# Side-chain replacements in a nanobody against a LysR-type helical surface

The site considered here poses a mixed chemical problem: its helices present amides, hydroxyls and charges of both signs among a few hydrophobic side chains. A binder must cover the nonpolar patches while satisfying the polar groups it shields from water. The target is an HTH LysR-type domain-containing protein from Campylobacterales, and the binder is a 126-residue nanobody. All structures and binding outcomes below are computed, not measured.

Target sequence: MNLKVKLWIENKNRNLIFGDGKNLILQYIDSTGSISETANKLSMSEDNILKHLRILEDNNSSEMVLKIQGLKKDSKASYVLTPEARMVLQTYQIYQYDINKFAQEKFKEIFKDFI

Starting nanobody: QVQLVESGGGLVQAGGSLRLSCAVSGRTFFLYSYGWFRQAPGKEREFVAGINGGTGVTYVADSAKGRFTISRDNAKNSVYLQMDSLKPEDTALYYCAARDLLRGGPFSYPDSWNYWGQGTQVTVSS

The predicted pose of the binder on its target:
Amino acid sequence: MNLKVKLWIENKNRNLIFGDGKNLILQYIDSTGSISETANKLSMSEDNILKHLRILEDNNSSEMVLKIQGLKKDSKASYVLTPEARMVLQTYQIYQYDINKFAQEKFKEIFKDFI
Amino acid sequence: QVQLVESGGGLVQAGGSLRLSCAVSGRTFFLYSYGWFRQAPGKEREFVAGINGGTGVTYVADSAKGRFTISRDNAKNSVYLQMDSLKPEDTALYYCAARDLLRGGPFSYPDSWNYWGQGTQVTVSS
């Protein structure tokens, strides 16, 4: 048996502000430098990617991506994560790691007789 | 500081397979992204594949898609590159690279990475 844990963060109005979906968006932008490649990887429209980023920006009162000319060899613009977005990624990965580790330990303890 | 040691290189016939390993030491493994690059003689260092150590999210270069698979094992602090259907054009020195999540830039650019191993030679004979 393999325990799976799903985490997300809501504001006071129970609106989703961060979770695995937005984390994947940030990771693909980081790895590819491209909104269009990120959209393709996630089978989403670019408008949807931008809407998710706006939610993050509104809730963090900071920009999450910057459009930069000349990062790629050609003339096309690239996108990079801001330092604030990188801190959000790191913080969420630490949180996921710690919660998953604790959950696995508790699963083995509580379900000992079933495994 | 992060230290990276590659292994698993060698001589293999075209169509064959190899599995490269990268042993990672020094820092918390899950807080870094890892990558494989390769450099053939007279050519620039070329991105092959990358992976986030914590989430396992991957990005594979077009030249490697369908043939190469990157993976990691957090318990062993190791990153792997499974290379199948090898071609003579895959002959190169293969490097493991790492960066923490605070370092920016696309995976395909070598300047996006700040820790490098010494490399392991892969030679594919025709």

Numbering runs sequentially along each chain, without an antibody scheme. Replacements are always in the binder, and each variant is made from and compared with the template, the best design so far.

## Variant 1

Tyrosine 59 to threonine alters a CDR2 residue that lies against target Thr32 and Lys41 and hydrogen-bonds to Glu37. The mutant should bind more avidly than the starting design, and it becomes the template. Thr59 gives up those partners to touch and hydrogen-bond with target Ser31, suggesting that a short hydroxyl side chain fits here better than a long ring.

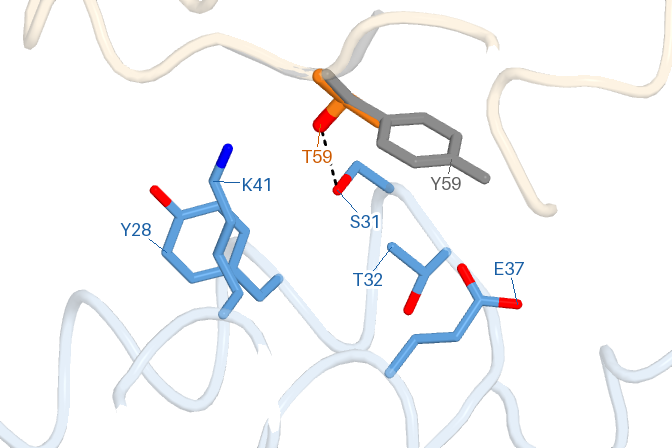
Tyrosine 59 to threonine near target Ser31, Thr32, Glu37 and Lys41, with the old side chain gray, the new one orange and target residues blue. Each close-up shows one of several predicted models, with close polar atoms joined by dashes; the description keeps to bonds found in a majority of the models.

## Variant 2

CDR3 receives aspartate 100 to serine, glycine 104 to serine, phenylalanine 107 to tyrosine and serine 112 to alanine. Phe107 rests on target Ser31, their backbones hydrogen-bonded. Gly104 grazes target Arg86, and the other two make no lasting contact. As modelled, the variant is a stronger binder, and all four replacements are carried forward. The contacts are essentially unchanged, so they neither explain the gain nor single out a replacement.

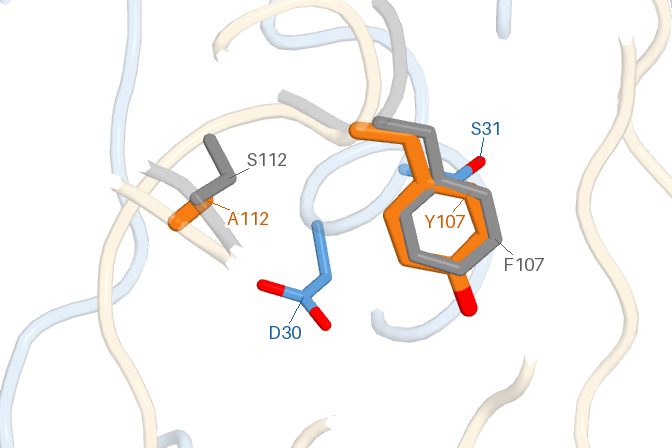
Phenylalanine 107 to tyrosine and serine 112 to alanine, with target Asp30 and Ser31.

## Variant 3

Leucine 102 to phenylalanine enlarges a CDR3 residue that sits against target Arg86, Met87 and Gln90 and bonds to Arg86 through its backbone. The predicted verdict is a severely impaired binder. Phe102 keeps Met87 and Gln90 but loses Arg86, while binder Leu101 leaves target Gln93 and binder Pro106 meets target Thr32. The rigid ring probably displaces the loop.

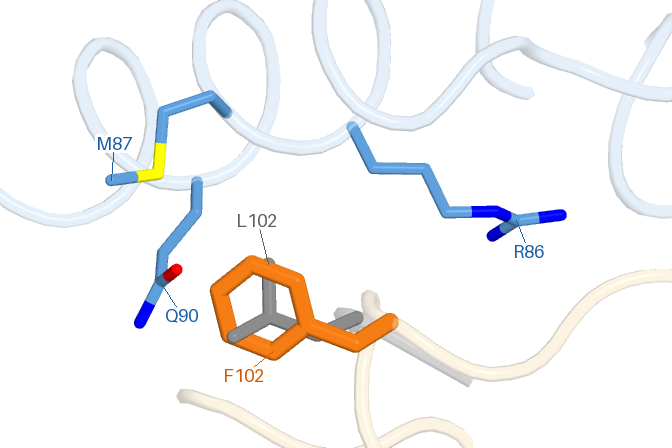
Leucine 102 to phenylalanine, with target Arg86, Met87 and Gln90.

## Variant 4

Serine 104 to aspartate adds a charge at the edge of the interface, where the serine just brushes target Arg86. Predicted binding is far weaker than the template's, and the complex cannot be modelled reliably. An acid near arginine might seem attractive, and the contacts do not explain the loss.

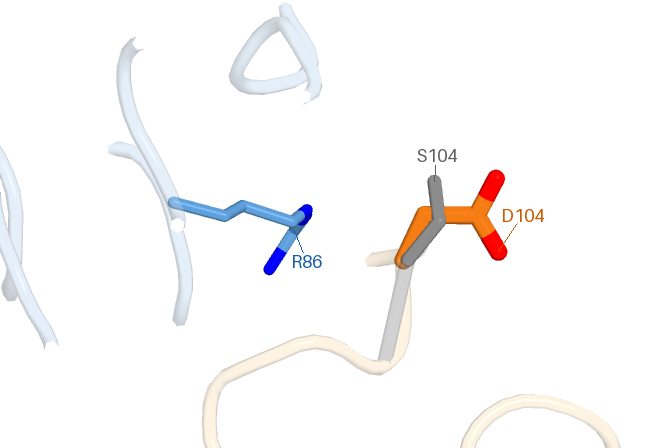
Serine 104 to aspartate, with target Arg86.

## Variant 5

Phenylalanine 30 to tyrosine modifies a CDR1 ring that covers target Ile94 and Tyr97, with a backbone hydrogen bond to Gln93. This mutant should bind less avidly than the template, which stays. Tyr30 keeps the same contacts, leaving the cause unclear, although the added hydroxyl may lose water without gaining a partner.

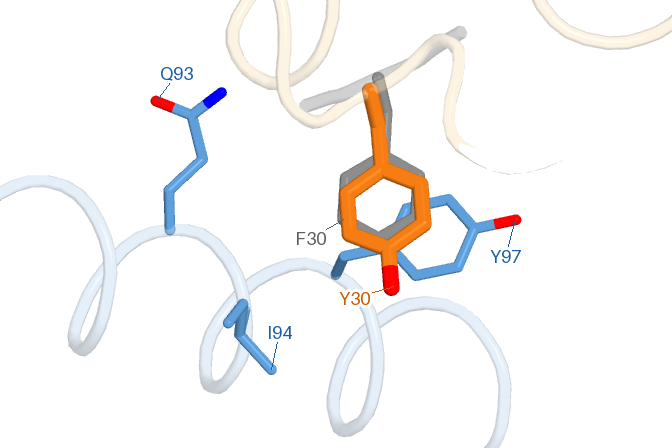
Phenylalanine 30 to tyrosine, with target Gln93, Ile94 and Tyr97.

## Variant 6

This variant combines phenylalanine 30 to aspartate, asparagine 52 to tyrosine, threonine 55 to serine and tyrosine 109 to serine. Phe30 covers target Ile94 and Tyr97. In CDR2, Asn52 and Thr55 both engage target Gln27 and Gln93, while Tyr109 in CDR3 touches target Leu71 and hydrogen-bonds to Ser75. The model suggests a much weaker binder with no well-defined placement. Putting a charge on the hydrophobic patch is a plausible cause, but no replacement is isolated.

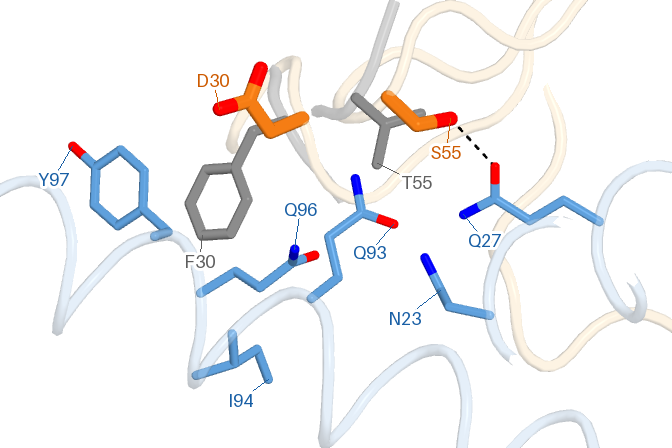
Threonine 55 to serine and phenylalanine 30 to aspartate, with target Gln27, Gln93, Ile94 and Tyr97.

## Variant 7

Phenylalanine 30 to tyrosine is paired with asparagine 52 to tyrosine. Phe30 lies on target Ile94 and Tyr97, and Asn52 bridges target Gln27 and Gln93 by hydrogen bonds. The predicted verdict is an improved binder, and this becomes the template.

Tyr52 lies across target Gln27 and Ser31, hydrogen-bonding to the Gln27 backbone and to target Asp30. Tyr30 retains its patch and now leans on target Gln93 instead of bonding to it. Binder Tyr107 gains contact with target Asp30 but loses its backbone bond to Ser31, while binder Thr55 and Pro106 leave target Gln93 and Gly33, respectively. Since Tyr30 alone is unfavorable, Tyr52 appears to drive the gain in this pairing, probably by supplying both a broad face and a hydroxyl.

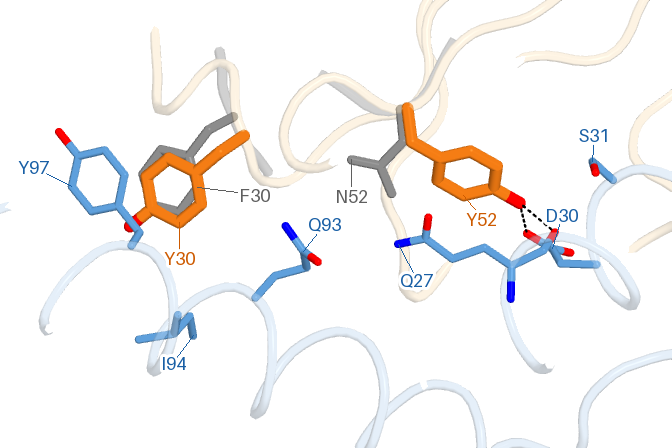
Phenylalanine 30 to tyrosine and asparagine 52 to tyrosine, with target Gln27, Asp30, Ser31, Gln93, Ile94 and Tyr97.

## Variant 8

Tyrosine 52 to arginine and threonine 59 to serine alter two residues that contact target Ser31, with Tyr52 also bonding to target Gln27 and Asp30. The variant is predicted to bind far more weakly, and its position on the target is uncertain. Arginine could in principle pair with target Asp30, but losing the ring and the threonine methyl may cost too much packing.

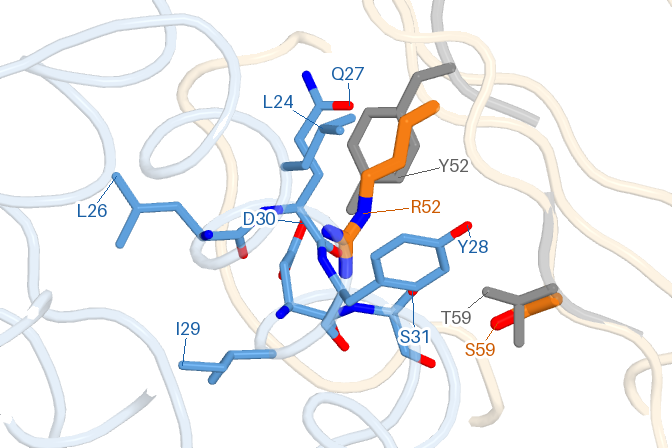
Tyrosine 52 to arginine and threonine 59 to serine, laid onto the template's pose beside target Gln27, Asp30 and Ser31.

## Variant 9

The replacements are tyrosine 30 to phenylalanine, tyrosine 52 to leucine, glycine 54 to serine and threonine 58 to asparagine. The tyrosines occupy the target's Ile94 patch and Gln27 helix, respectively. Gly54 skims target Gln93, and Thr58 skims target Tyr28 and Lys41. The mutant should bind much less avidly, and no dependable complex emerges. Phe30 is tolerated in earlier templates, so suspicion falls on CDR2, where leucine cannot reproduce the hydrogen bonds of Tyr52.

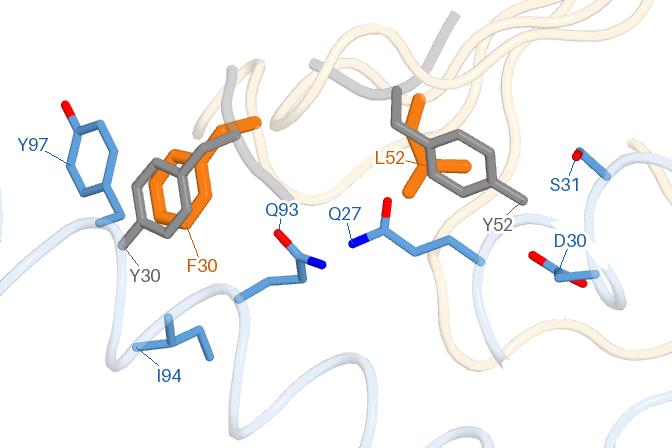
Tyrosine 30 to phenylalanine and tyrosine 52 to leucine, with target Gln27, Asp30, Ser31, Ile94 and Tyr97.

## Variant 10

Tyrosine 30 to serine accompanies tyrosine 107 to phenylalanine. Tyr30 covers target Gln93, Ile94 and Tyr97, and Tyr107 meets target Asp30 and Ser31. In the model this is a far weaker binder without a settled orientation. Because the starting design accommodates Phe107, loss of the ring at position 30 is the likelier cause.

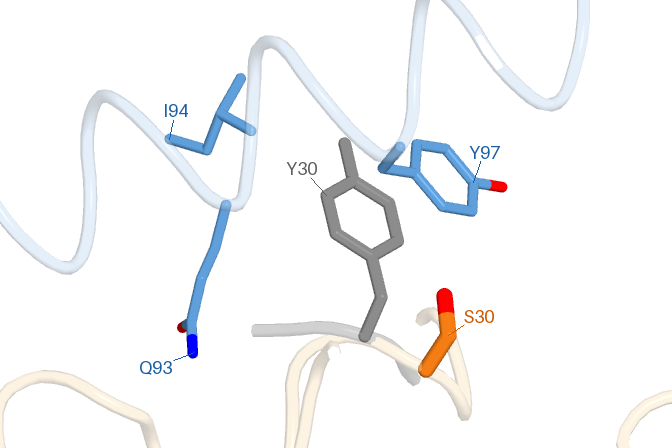
Tyrosine 30 to serine, with target Gln93, Ile94 and Tyr97.

## Variant 11

Tyrosine 30 to isoleucine and tyrosine 107 to asparagine replace the same rings, over the target's Ile94 patch and Ser31, respectively. The predicted verdict is a greatly impaired binder, whose contacts cannot be assigned. Hydrophobicity alone may not substitute for a flat ring at position 30, though Asn107 could equally be responsible.

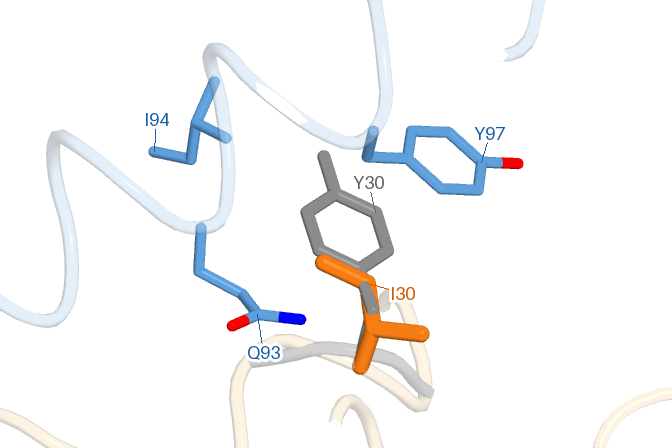
Tyrosine 30 to isoleucine, with target Gln93, Ile94 and Tyr97.

## Variant 12

Glycine 54 to isoleucine joins leucine 102 to phenylalanine. Gly54 lightly touches target Gln93, and Leu102 nestles against target Arg86, Met87 and Gln90. Predicted binding falls sharply, with no trustworthy docking arrangement. Phe102 is already damaging alone in variant 3, so little can be inferred about Ile54.

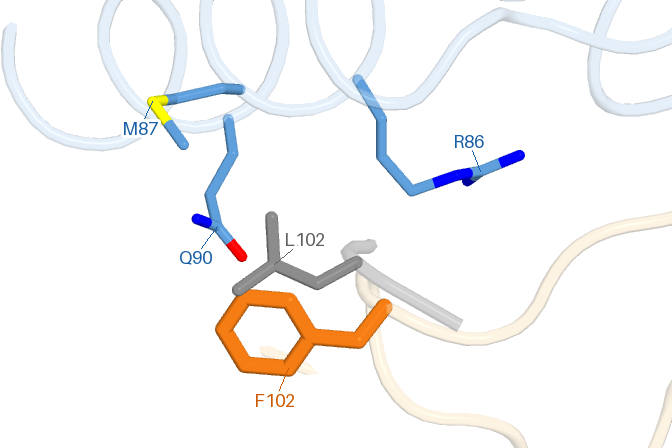
Leucine 102 to phenylalanine, with target Arg86, Met87 and Gln90.

## Variant 13

Threonine 58 to isoleucine is combined with arginine 99 to tryptophan. Thr58 is marginal to target Tyr28 and Lys41, whereas Arg99 in CDR3 forms a salt bridge with target Asp30, close to the like charge of target Arg86. The mutant should bind far less avidly, and its placement is unresolved. Losing the salt bridge probably outweighs any relief of repulsion, although Ile58 may contribute.

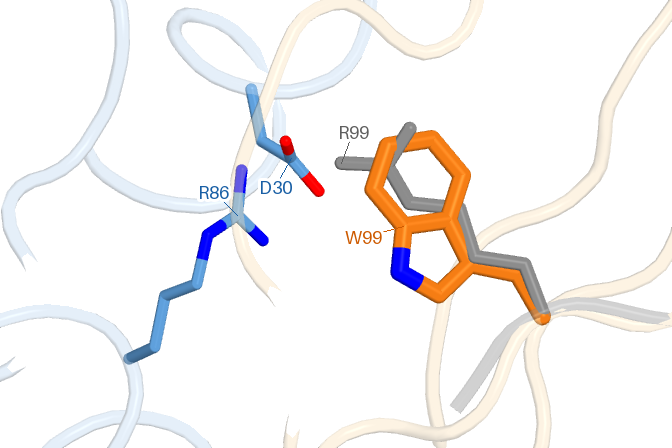
Arginine 99 to tryptophan, laid onto the template's pose beside target Asp30 and Arg86.

## Variant 14

Leucine 102 to aspartate puts an acid where leucine contacts target Arg86, Met87 and Gln90. The modelled variant is a much weaker binder and finds no convincing position. Despite the nearby arginine, this spot seems to need a nonpolar side chain and, given the phenylalanine result, one of about leucine's shape.

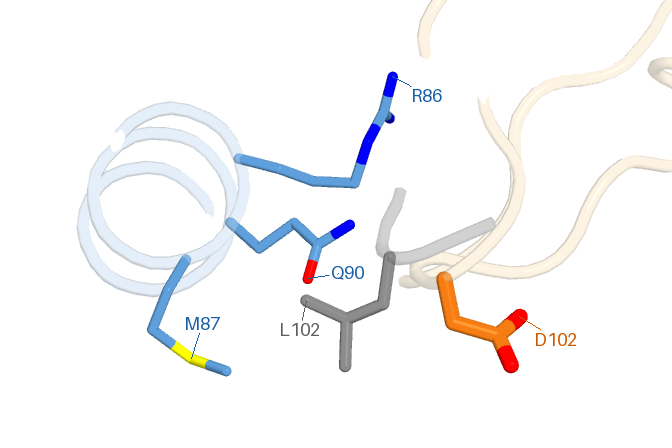
Leucine 102 to aspartate, with target Arg86, Met87 and Gln90.

## Variant 15

Arginine 103 to threonine changes a CDR3 residue whose backbone hydrogen-bonds to target Arg86. The predicted verdict is a roughly equivalent binder, and the template keeps arginine. Thr103 preserves the bond, which suggests that the main chain does the work here.

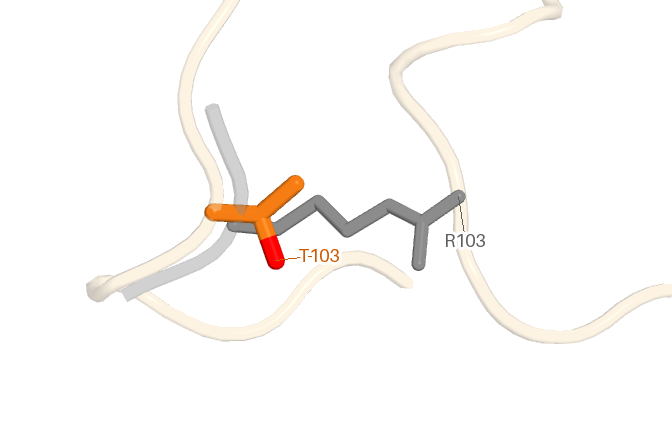
Arginine 103 to threonine, with no target residue close enough to be drawn.

## Variant 16

This variant carries serine 33 to alanine, tyrosine 52 to asparagine, serine 104 to alanine and serine 108 to alanine. Tyr52 engages target Gln27, Asp30 and Ser31. Ser104 grazes target Arg86, and the other serines have no persistent partner. Binding is predicted to be far weaker than the template's.

Asn52 again bridges target Gln27 and Gln93, and the earlier backbone bonds of binder Tyr30 and Tyr107 return, while the alanines make at most glancing contact. This restores the unfavorable pairing of Tyr30 and Asn52 from variant 5, which probably explains part of the loss, though the alanines may add to it.

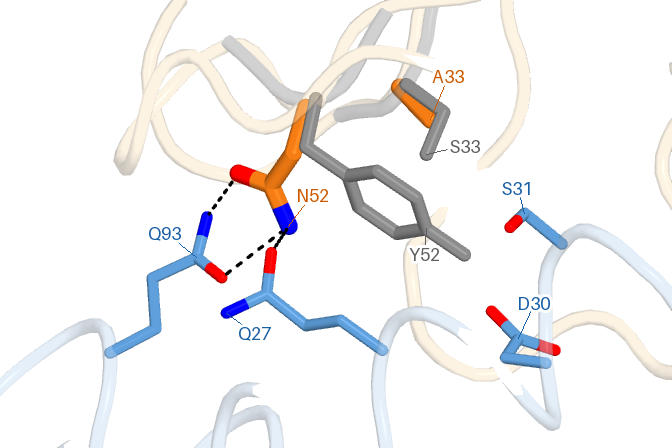
Tyrosine 52 to asparagine and serine 33 to alanine, with target Gln27, Asp30, Ser31 and Gln93.

## Variant 17

Leucine 101 to tyrosine enlarges a CDR3 residue that rests on target Gln93 and bonds to Arg86 through its backbone. The mutant should bind much less avidly, and no reliable complex is obtained. The ring may be too bulky to let the loop lie against this helix.

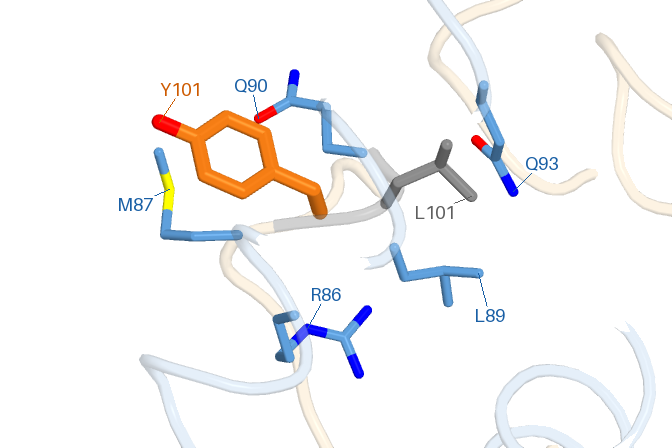
Leucine 101 to tyrosine, with target Arg86, Leu89, Gln90 and Gln93.

## The final design and what the target favors

Variant 7 is the best design overall, carrying Tyr30, Tyr52, Thr59, Ser100, Ser104, Tyr107 and Ala112 as its replacements. It is predicted to bind far better than the starting nanobody, with moderate confidence in the modelled interface.

Final nanobody: QVQLVESGGGLVQAGGSLRLSCAVSGRTFYLYSYGWFRQAPGKEREFVAGIYGGTGVTTVADSAKGRFTISRDNAKNSVYLQMDSLKPEDTALYYCAARSLLRSGPYSYPDAWNYWGQGTQVTVSS

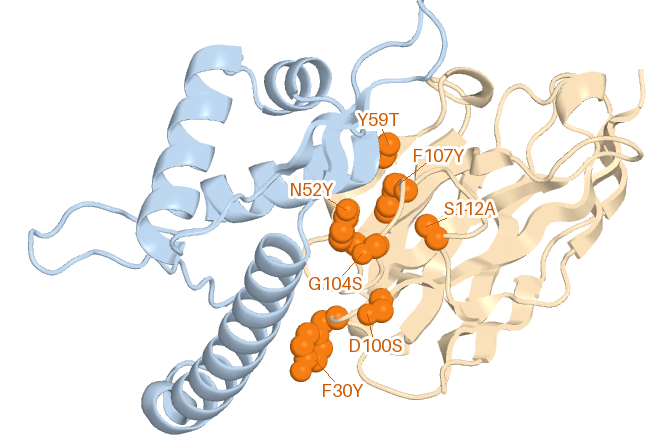
The final complex, with the target pale blue, the binder pale orange and side chains that differ from the start as orange spheres.

Along the target helix bearing Gln27, Asp30 and Ser31, the predictions favor side chains that combine packing with hydrogen bonding, notably binder Tyr52 and Thr59. Binder Thr55, Val57 and Tyr107 extend this contact, and Arg99 supplies a positive partner for target Asp30.

Along the target stretch from Arg86 to Tyr97, they favor leucines at binder positions 101 and 102, backbone hydrogen bonds to Arg86, and an aromatic ring at position 30 that joins binder Leu31 over target Ile94. Tyrosine at 30 is favorable only in variants that also carry Tyr52, while position 103 accepts arginine or threonine.

The predictions disfavor aromatic rings at binder positions 101 and 102, and aspartate at 102 or 104 despite the neighboring target arginine. Removing the ring at 30, Tyr52 or Arg99 also appears costly, although that evidence comes from combined replacements.